Worked Problems in Chemical Matching: A Nanobody against a DUF779 Domain-Containing Protein

How should a binder meet a surface that mixes positive charge, aromatic rings and exposed backbone? The site studied here lies on a DUF779 domain-containing protein from unclassified Campylobacter. One of its helices presents lysines, a histidine and a tyrosine. Neighbouring strands add more tyrosine, and the loops bring glycines, a serine and a few acidic residues. Each kind of group asks for a different partner, and the partners must all fit at once.

Target sequence: MLKASKNALDLIEKLKALYPNFIIYVSGGCCDGSALMVYDDFKLGENDYKLGEIENIGIFVHIKHYKAYLEGKNLELDATRGRGSEFSLDYELNEHFLLHSELCEI

The binder is a nanobody, numbered sequentially along its chain rather than by an antibody scheme.

Starting binder sequence: QVQLVESGGGLVQSGDSLRLSCTASGRIGSNYELGWYRQAPGKRRELVADILSDGNLLYADSVKGRFTISRDNTKDTVYLQMNSLKPEDTAVYYCNAYDTRGPTDYWGKGTQVTVSS

Predicted starting complex, target first:
């Protein structure tokens, strides 16, 4: 089950004001230095698994990373101050997304 | 760019074994995950086995205990040992390299495995 914190909802709202369409992609392994990337030009493929939607924004991950790290867990989309990746649209806002899970938080 | 070349496919009988090999060319870093997928006629391509970047091995439930993935760390070569083959294992087997930083999948051309009953 995927939930969102108030911080994440606020960041989504800021991004909607700047970009008409975007997705959030969990890049890399979840507990291995993963980054949540905001893209407006990402082409979803056969291996991209949809974790859910928050405020009509799709959150995706590679199917093998879902199965290895996320399947069967309670997930929370969060956000915090500070820049993530320079290739993510949220970089310019000096905020970035985080994904919390019952195993990755340990 | 990564190029992937599979070998080892063929026609075998139920119960037989085959070993697939895939050699990656190009610049393969530690952020790449190597593995195998397969596609049977009329079905979507499905994960068979993968070596994740943290070293964990991932297998489809349908092949656990029968298939083994391994990697030669001095070469950019991944192997799939397929034992106790069944007709339902018949498929084109694709080597995959996944660049976790992209994120990007790279695919080989595939090798046919046919298991007759």
């Amino acid at each position: 089950m995927l939930k969102a914190s108030k911080n994440a909802l606020d960041l989504i709202e800021k991004l909607k004001a700047l970009y008409p369409n975007f997705i959030i992609y969990v890049s890399g392994g979840c507990c291995d230095g993963s980054a949540l990337m905001v893209y407006d030009d990402f082409k979803l493929g056969e291996n991209d698994y949809k974790l859910g939607e928050i405020e009509n924004i799709g959150i995706f991950v590679h199917i093998k990373h879902y199965k290895a790290y996320l399947e069967g867990k309670n997930l929370e989309l969060d956000a915090t101050r500070g820049r993530g990746s320079e290739f993510s649209l949220d970089y310019e806002l000096n905020e970035h997304f985080l994904l919390h899970s019952e195993l990755c938080e340990i | 760019q990564v190029q992937l070349v599979e070998s080892g496919g063929g026609l075998v009988q139920s119960g037989d074994s085959l070993r697939l090999s895939c050699t990656a060319s190009g610049r393969i870093g530690s952020n790449y995950e190597l593995g195998w997928y397969r596609q049977a006629p009329g079905k979507r391509r499905e994960l068979v086995a993968d070596i994740l970047s943290d070293g964990n091995l991932l297998y489809a439930d349908s092949v656990k205990g029968r298939f083994t993935i391994s990697r030669d760390n001095t070469k950019d070569t991944v192997y799939l040992q397929m034992n106790s083959l069944k007709p339902e294992d018949t498929a084109v087997y694709y080597c995959n390299a996944y660049d976790t930083r992209g994120p990007t999948d790279y695919w080989g051309k595939g090798t046919q495995v046919t298991v007759s009953s």

In the starting model, the binder's Glu33 (CDR1) and Asp50 (CDR2) form salt bridges with the target's Lys64. Leu52, Asp54 and Leu58 (CDR2) meet the same helix, while Tyr98, Thr100, Pro103 and Asp105 (CDR3) reach the strands and loops. All structures and outcomes here are computed by a prediction model; none has been measured. Each variant is compared with the reference, the best design so far, and replaces it only if predicted to be better.

1. The first variant has valine in place of Glu33 and arginine in place of Asn96. Glu33 pairs with the target's Lys64 and hydrogen-bonds to His65; Asn96, in CDR3, only grazes Lys64. How does this variant fare against the target compared with the reference? Result: it is predicted to fare far worse. The model finds no placement it trusts, so there are no new contacts to read. A likely reason is that valine cannot offer Lys64 a negative charge, though Arg96 may share the blame.

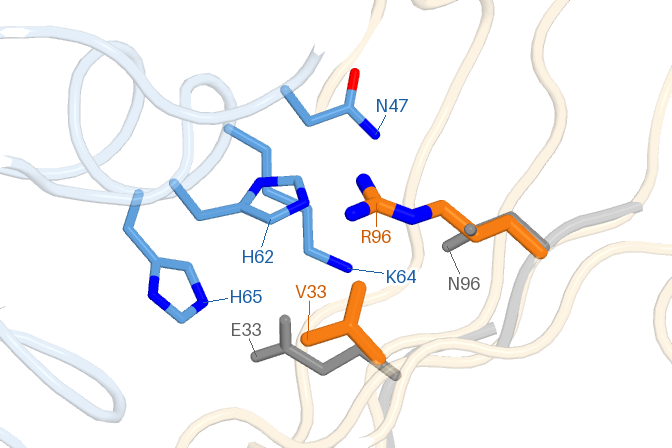
Close-up of valine at 33 and arginine at 96, laid onto the earlier design's pose, with the old side chains gray, the new ones orange and target residues Asn47, His62, Lys64 and His65 blue. Here and below, any dashes link polar atoms that lie close in one sampled model; a bond that most other predictions lack is treated as absent in the text.

2. Now arginine takes the place of Leu58, and leucine the place of Arg101. Leu58, in CDR2, lies against the target's Lys64; Arg101, in CDR3, has no steady contact. What do these substitutions do to binding? Result: they are predicted to weaken it greatly, and the binder's position becomes uncertain. Arg58 probably sets a second positive charge beside Lys64, but the pair leaves the share of Leu101 unknown.

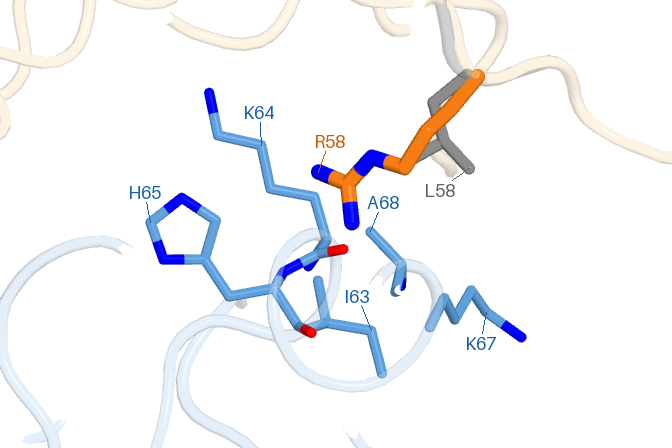
Close-up of arginine in place of Leu58, laid onto the earlier design's pose, with target residues Ile63, Lys64, His65, Lys67 and Ala68.

3. This variant carries lysine in place of Glu33 and lysine in place of Thr100. Glu33 holds Lys64 and His65 as before, while Thr100, in CDR3, hydrogen-bonds through its backbone to the target's Ser27. Does the variant gain or lose affinity for the target? Result: a large loss is predicted, again with no dependable placement. Lys33 would face Lys64 with like charge, which probably hurts; what Lys100 adds cannot be told from this pair.

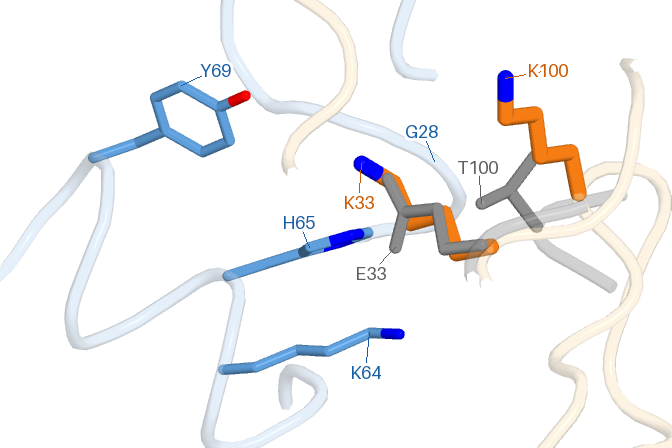
Close-up of lysine at 33 and at 100, laid onto the earlier design's pose, with target residues Gly28, Lys64, His65 and Tyr69.

4. Here lysine in place of Glu33 stands alone, removing the same salt bridge to Lys64 and hydrogen bond to His65. How is the favourability of binding affected? Result: it is predicted to go down by a large margin, and no reliable pose emerges. This single substitution is therefore enough for a severe predicted loss, consistent with repulsion between two lysines. The effect of Lys100 in the previous problem remains open.

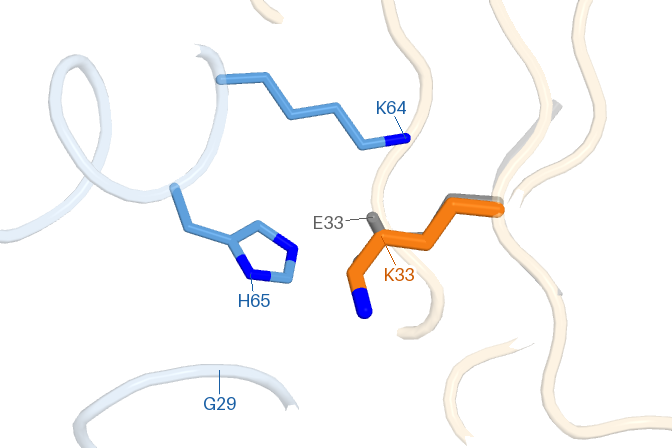
Close-up of lysine in place of Glu33, laid onto the earlier design's pose, with target residues Gly29, Lys64 and His65.

5. Consider leucine in place of Ile28 in CDR1 and alanine in place of Ser53 in CDR2. Neither original residue has a steady contact with the target. Is the variant a gain, a loss or a wash? Result: a wash, by prediction. Leu28 and Ala53 also make no steady contact, so the likely reason is simply that both changes are modest and happen away from the main contacts.

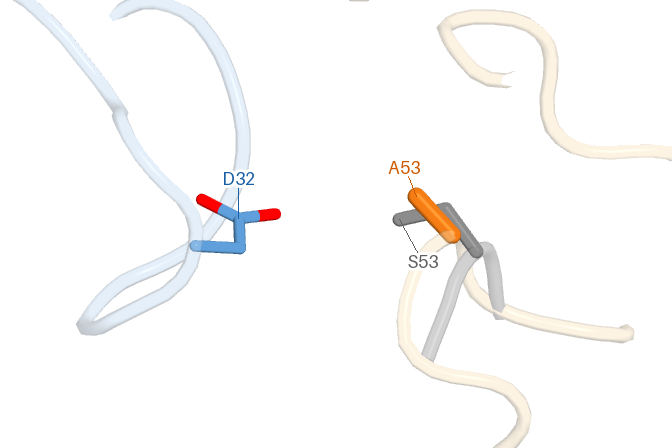
Close-up of alanine in place of Ser53, with target residue Asp32.

6. Histidine replaces Gly102 in CDR3, where the glycine just reaches the target's Tyr39. Should this substitution be kept, cut or met with indifference? Result: keep it; binding is predicted to improve. His102 now skims Phe87, and elsewhere the binder's Asp54 settles against Tyr69 as well as hydrogen-bonding to it. The gain may come from giving this position a side chain where glycine has none, though the direct contact is slight. His102 joins the reference.

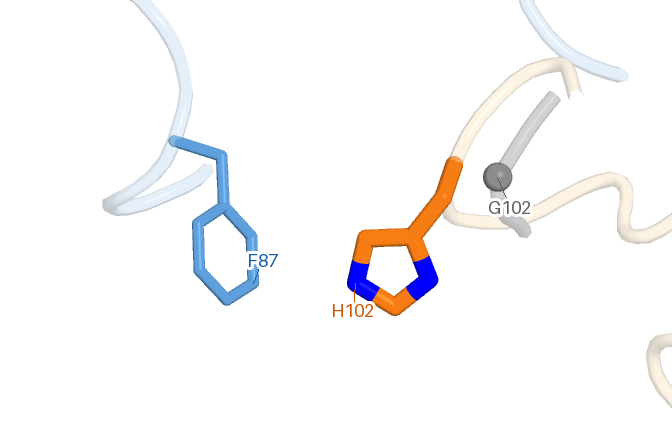
Close-up of histidine in place of Gly102, with target residue Phe87.

7. With His102 in place, the next variant puts tyrosine in place of Leu52 and valine in place of Thr100. Leu52, in CDR2, rests against Lys64 and Tyr69 of the target; Thr100 keeps its backbone hydrogen bond to Ser27. How does the variant compare with the reference? Result: it is predicted to do far worse, without a trustworthy pose. Tyrosine is bulkier than leucine and may not fit between those partners, but Val100 could equally contribute.

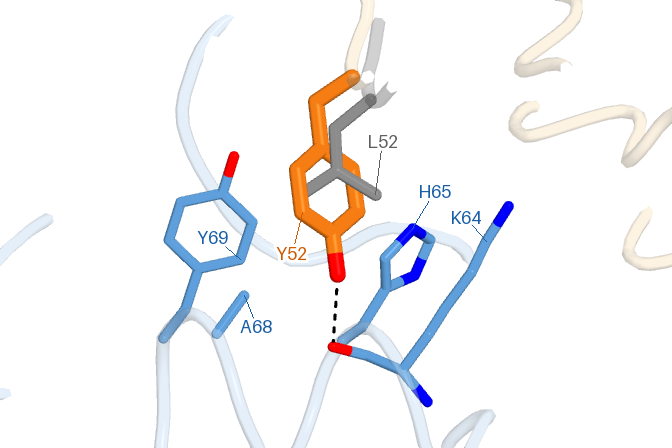
Close-up of tyrosine in place of Leu52, with target residues Lys64, His65, Ala68 and Tyr69.

8. Phenylalanine takes the place of Leu58, the CDR2 residue resting on Lys64. What does it do to binding? Result: it is predicted to weaken binding. Phe58 lies against Lys67 instead of Lys64. Two contacts appear elsewhere: the binder's Leu47 touches Lys64, and its Tyr98 hydrogen-bonds to Tyr25. The larger ring's departure from Lys64 may be costly, but the contacts alone do not settle the matter.

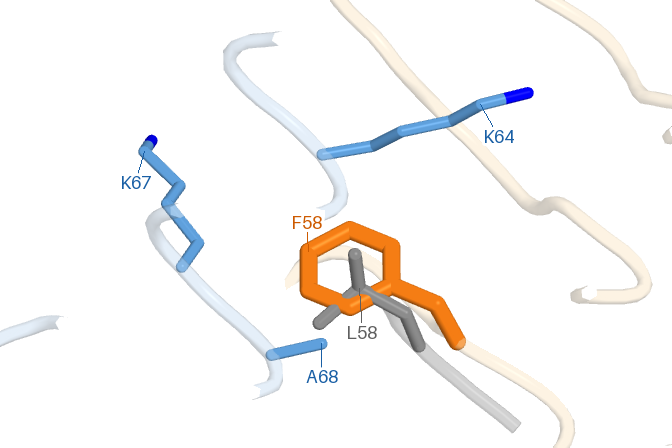
Close-up of phenylalanine in place of Leu58, with target residues Lys64, Lys67 and Ala68.

9. Two CDR2 substitutions come together: leucine in place of Ser53 and isoleucine in place of Asn56. Neither old residue touches the target steadily. Does the variant gain or lose affinity? Result: it is predicted to gain. Ile56 now lies against Tyr69, Leu58 also reaches Ala68, and Thr100 forms a backbone-to-backbone hydrogen bond with Gly28. Leu53 still lacks a steady contact. Greasy surface at 56 plausibly suits the tyrosine ring, although the pair is not separated. Both changes enter the reference.

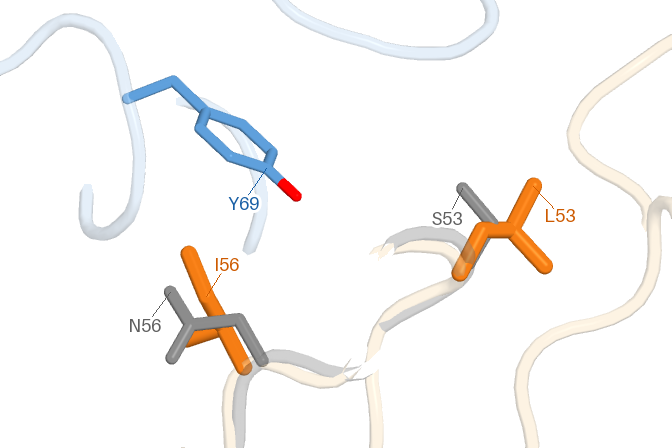
Close-up of leucine at 53 and isoleucine at 56, with target residue Tyr69.

10. Phenylalanine in place of Leu58 returns, now on the updated reference, where Leu58 touches both Lys64 and Ala68. How does it affect the favourability of binding? Result: a decrease is predicted once more. Phe58 again sits on Lys67. Tyr37 gains a hydrogen bond to His62, Tyr98 gains one to Tyr25, and Arg44 meets Glu46; but Glu33 no longer rests on Lys64, Arg45 loses its salt bridge to Glu46, and Thr100 loses its bond to Gly28. As before, leaving Lys64 is a possible cause.

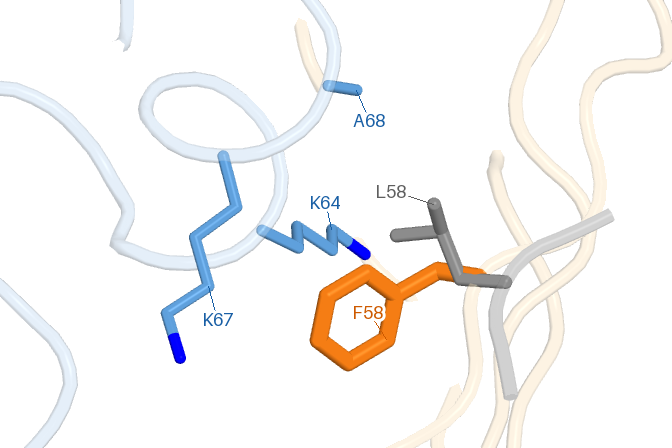
Close-up of phenylalanine in place of Leu58 on the updated reference, with target residues Lys64, Lys67 and Ala68.

11. Tyrosine replaces both Thr100 and His102 in CDR3. Thr100 has its backbone bond with Gly28; His102 brushes Phe87. Is this a gain, a loss or a wash? Result: a large loss, by prediction. Yet the contacts look richer: Tyr100 lies on Ser27 and Gly28 and keeps a backbone hydrogen bond to Ser27, Tyr102 covers Phe87, and Pro103 reaches Tyr39. These contacts do not explain the loss. Crowding by two large rings is only a possibility.

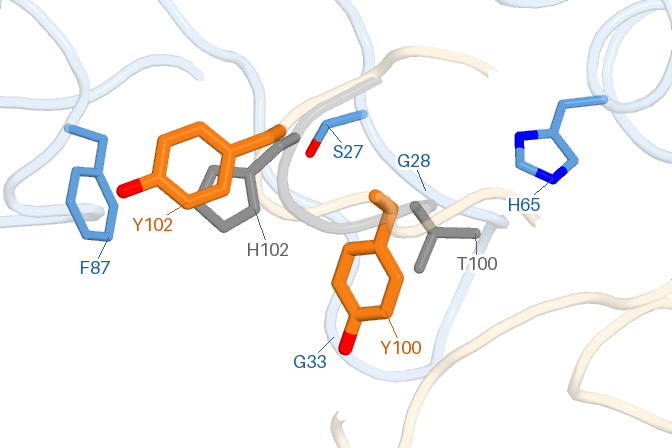
Close-up of tyrosine at 100 and 102, with target residues Ser27, Gly28, Gly33, His65 and Phe87.

12. Arginine stands in place of Leu52, and methionine in place of Asp54. Leu52 rests on Lys64 and Tyr69; Asp54 hydrogen-bonds to Tyr69 and lies against it. Keep, cut or indifferent? Result: cut; binding is predicted to worsen greatly, with no settled pose. Arg52 probably brings unwelcome positive charge to Lys64, while Met54 gives up aspartate's polar group, and the two effects cannot be divided.

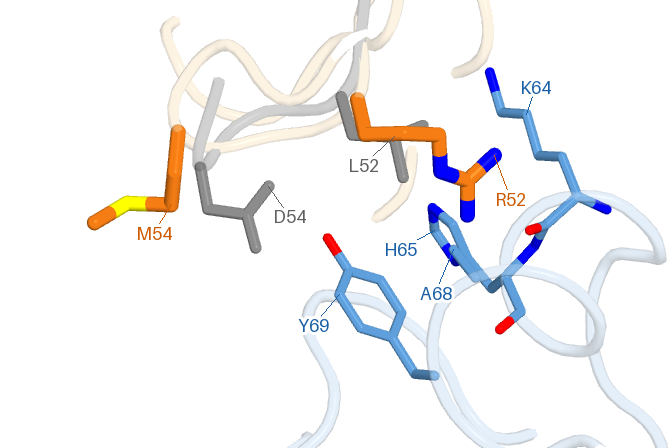
Close-up of arginine at 52 and methionine at 54, laid onto the earlier design's pose, with target residues Lys64, His65, Ala68 and Tyr69.

13. Glutamine replaces Glu33, and isoleucine replaces Pro103. Glu33 serves Lys64 and His65; Pro103, in CDR3, nestles against Tyr25 and Phe42 of the target. How does the variant fare beside the reference? Result: far worse, the model predicts, and its placement is unreliable. Glutamine stays polar but lacks the charge that pairs with Lys64, a likely part of the cause. Ile103 may also matter.

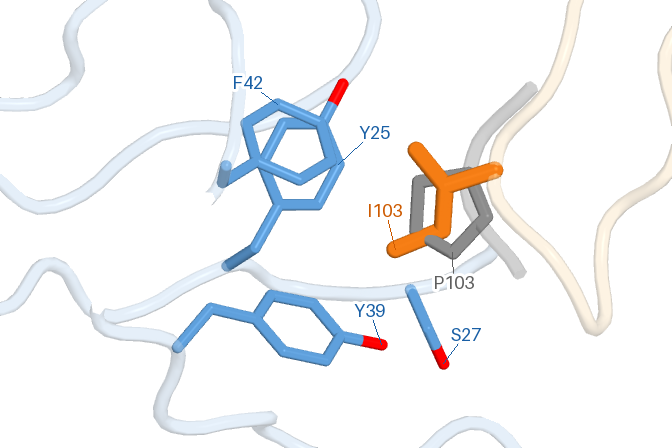
Close-up of isoleucine in place of Pro103, with target residues Tyr25, Ser27, Tyr39 and Phe42.

14. Tryptophan now takes the place of Ile56, which rests on Tyr69, and leucine the place of His102, which skims Phe87. What do the changes do to binding? Result: they are predicted to weaken it greatly. Trp56 merely grazes Ala68, and Leu102 just meets Tyr39. Such small shifts do not account for so large a drop, nor do they show which substitution is responsible.

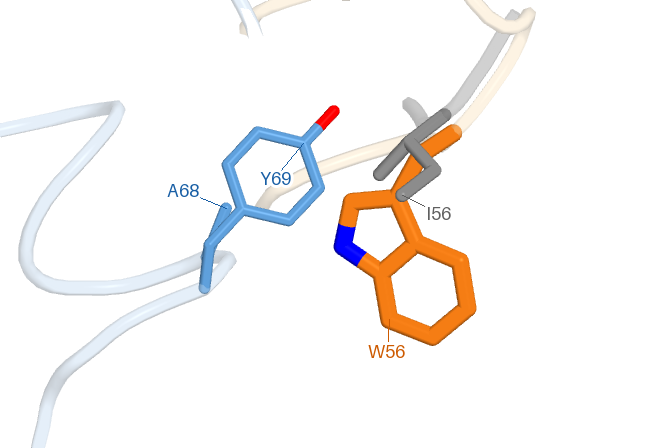
Close-up of tryptophan in place of Ile56, with target residues Ala68 and Tyr69.

15. Phenylalanine replaces Asp54, the CDR2 partner of Tyr69, and arginine replaces Asp105, a CDR3 residue hydrogen-bonded to Asn47 and His62. Does the variant gain or lose affinity? Result: a large loss is predicted, with no credible pose. Both substitutions remove a negatively charged side chain that hydrogen-bonds to the target, which probably hurts, but neither is tested alone.

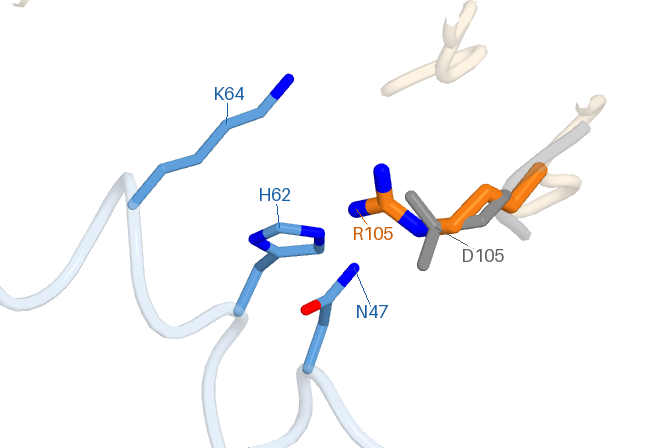
Close-up of arginine in place of Asp105, laid onto the earlier design's pose, with target residues Asn47, His62 and Lys64.

16. Phenylalanine in place of Leu58 appears again, now joined by tryptophan in place of Tyr98. Leu58 touches Lys64 and Ala68; Tyr98, in CDR3, touches His62, Lys64 and His65. How is the favourability of binding affected? Result: it is predicted to go up. Trp98 keeps those three contacts, adds Tyr25, and hydrogen-bonds through its side chain to the backbone of Ser27. Phe58 now meets both Lys64 and Lys67, and Arg44 forms a salt bridge with Glu46. Since Phe58 alone lowers the prediction on this same reference, Trp98 appears to make the difference alongside it, perhaps through its larger aromatic surface. Both join the reference.

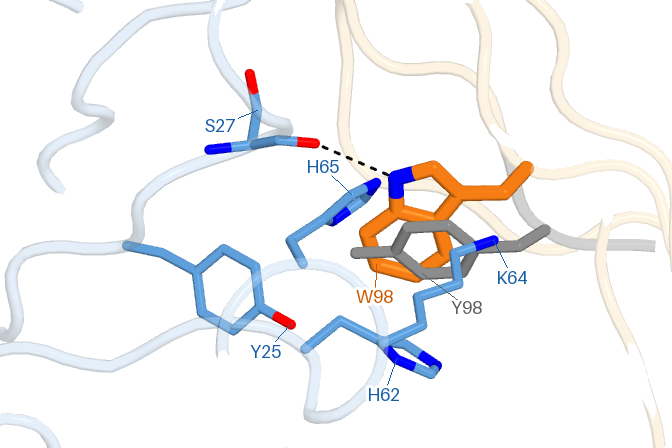
Close-up of tryptophan in place of Tyr98, with target residues Tyr25, Ser27, His62, Lys64 and His65.

17. In CDR2, isoleucine replaces Leu53, which only skims Asp32, and threonine replaces Ile56, which lies against Ala68 and Tyr69. Gain, loss or wash? Result: a loss is predicted. Ile53 brushes Asp32 and Tyr69, Thr56 just reaches Tyr69, and Thr100 gains a hydrogen bond to the backbone of Gly33. Threonine's smaller greasy surface may explain the loss, although Ile53 changes too.

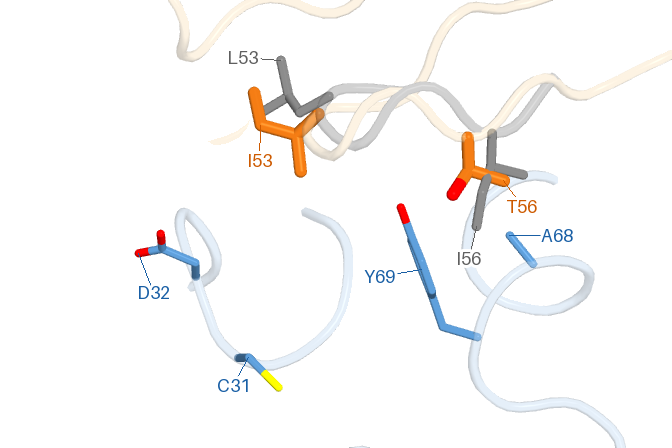
Close-up of isoleucine at 53 and threonine at 56, with target residues Cys31, Asp32, Ala68 and Tyr69.

18. A lone substitution puts lysine in place of Asp50, the CDR2 residue that forms a salt bridge with Lys64. Keep, cut or indifferent? Result: cut; the predicted loss is large, and the pose is lost. The likely reason is plain: an attraction between opposite charges becomes a repulsion between two lysines.

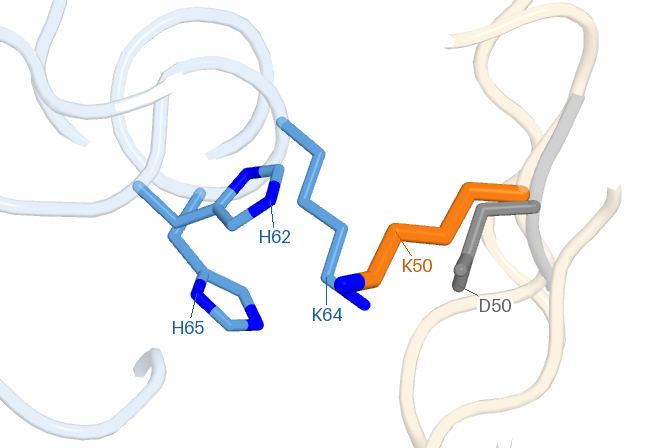
Close-up of lysine in place of Asp50, laid onto the earlier design's pose, with target residues His62, Lys64 and His65.

19. Tyrosine replaces Ile56, which rests on Ala68 and Tyr69, and arginine replaces Thr104, a CDR3 residue without steady contact. How does the variant fare against the reference? Result: it is predicted to fare better. Tyr56 lies against Ala68 only, Arg104 finds no steady partner, and Thr100 no longer rests on Gly28. The contacts thus do not explain the gain, and the pair leaves its source open. Both substitutions are carried forward.

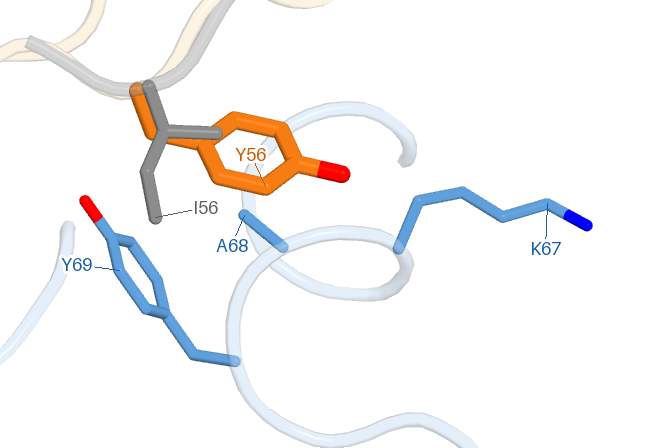
Close-up of tyrosine in place of Ile56, with target residues Lys67, Ala68 and Tyr69.

This last variant is the overall best, predicted to be far better than the starting design. It carries Leu53, Tyr56, Phe58, Trp98, His102 and Arg104.

Final binder sequence: QVQLVESGGGLVQSGDSLRLSCTASGRIGSNYELGWYRQAPGKRRELVADILLDGYLFYADSVKGRFTISRDNTKDTVYLQMNSLKPEDTAVYYCNAWDTRHPRDYWGKGTQVTVSS

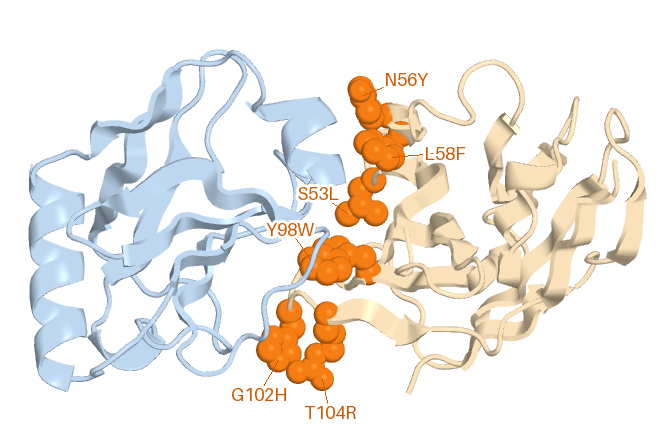
The whole final complex, with the target pale blue, the binder pale orange and the side chains that differ from the start shown as orange spheres.

What does this target want from a binder? Above all, the predictions favor negative charge facing Lys64. Glu33 and Asp50 supply it, and lysine at either position is enough to ruin the prediction. Valine and glutamine at 33 also fail, though only in pairs. One blemish remains: Glu33 sits near the target's acidic Asp32.

Around that charged centre, the predictions favor aromatic surface at 98, where tryptophan spans Tyr25, His62, Lys64 and His65. Phenylalanine at 58 is favored only alongside it; arginine there fails in a pair. At 56, isoleucine and tyrosine appear in improved pairs, threonine and tryptophan in worse ones, so neither size nor greasiness alone is a safe guide. Histidine at 102 improves on glycine by itself, and in the final model it touches Tyr39 and Phe87.

Leu52, Asp54, Thr100, Pro103 and Asp105 are best left alone: every variant that changes one is predicted to be far worse. Each of those changes came with a partner, however, so the individual costs are unknown. The clearest thing to avoid is new positive charge beside Lys64. The subtler caution is that more contacts do not guarantee a better prediction.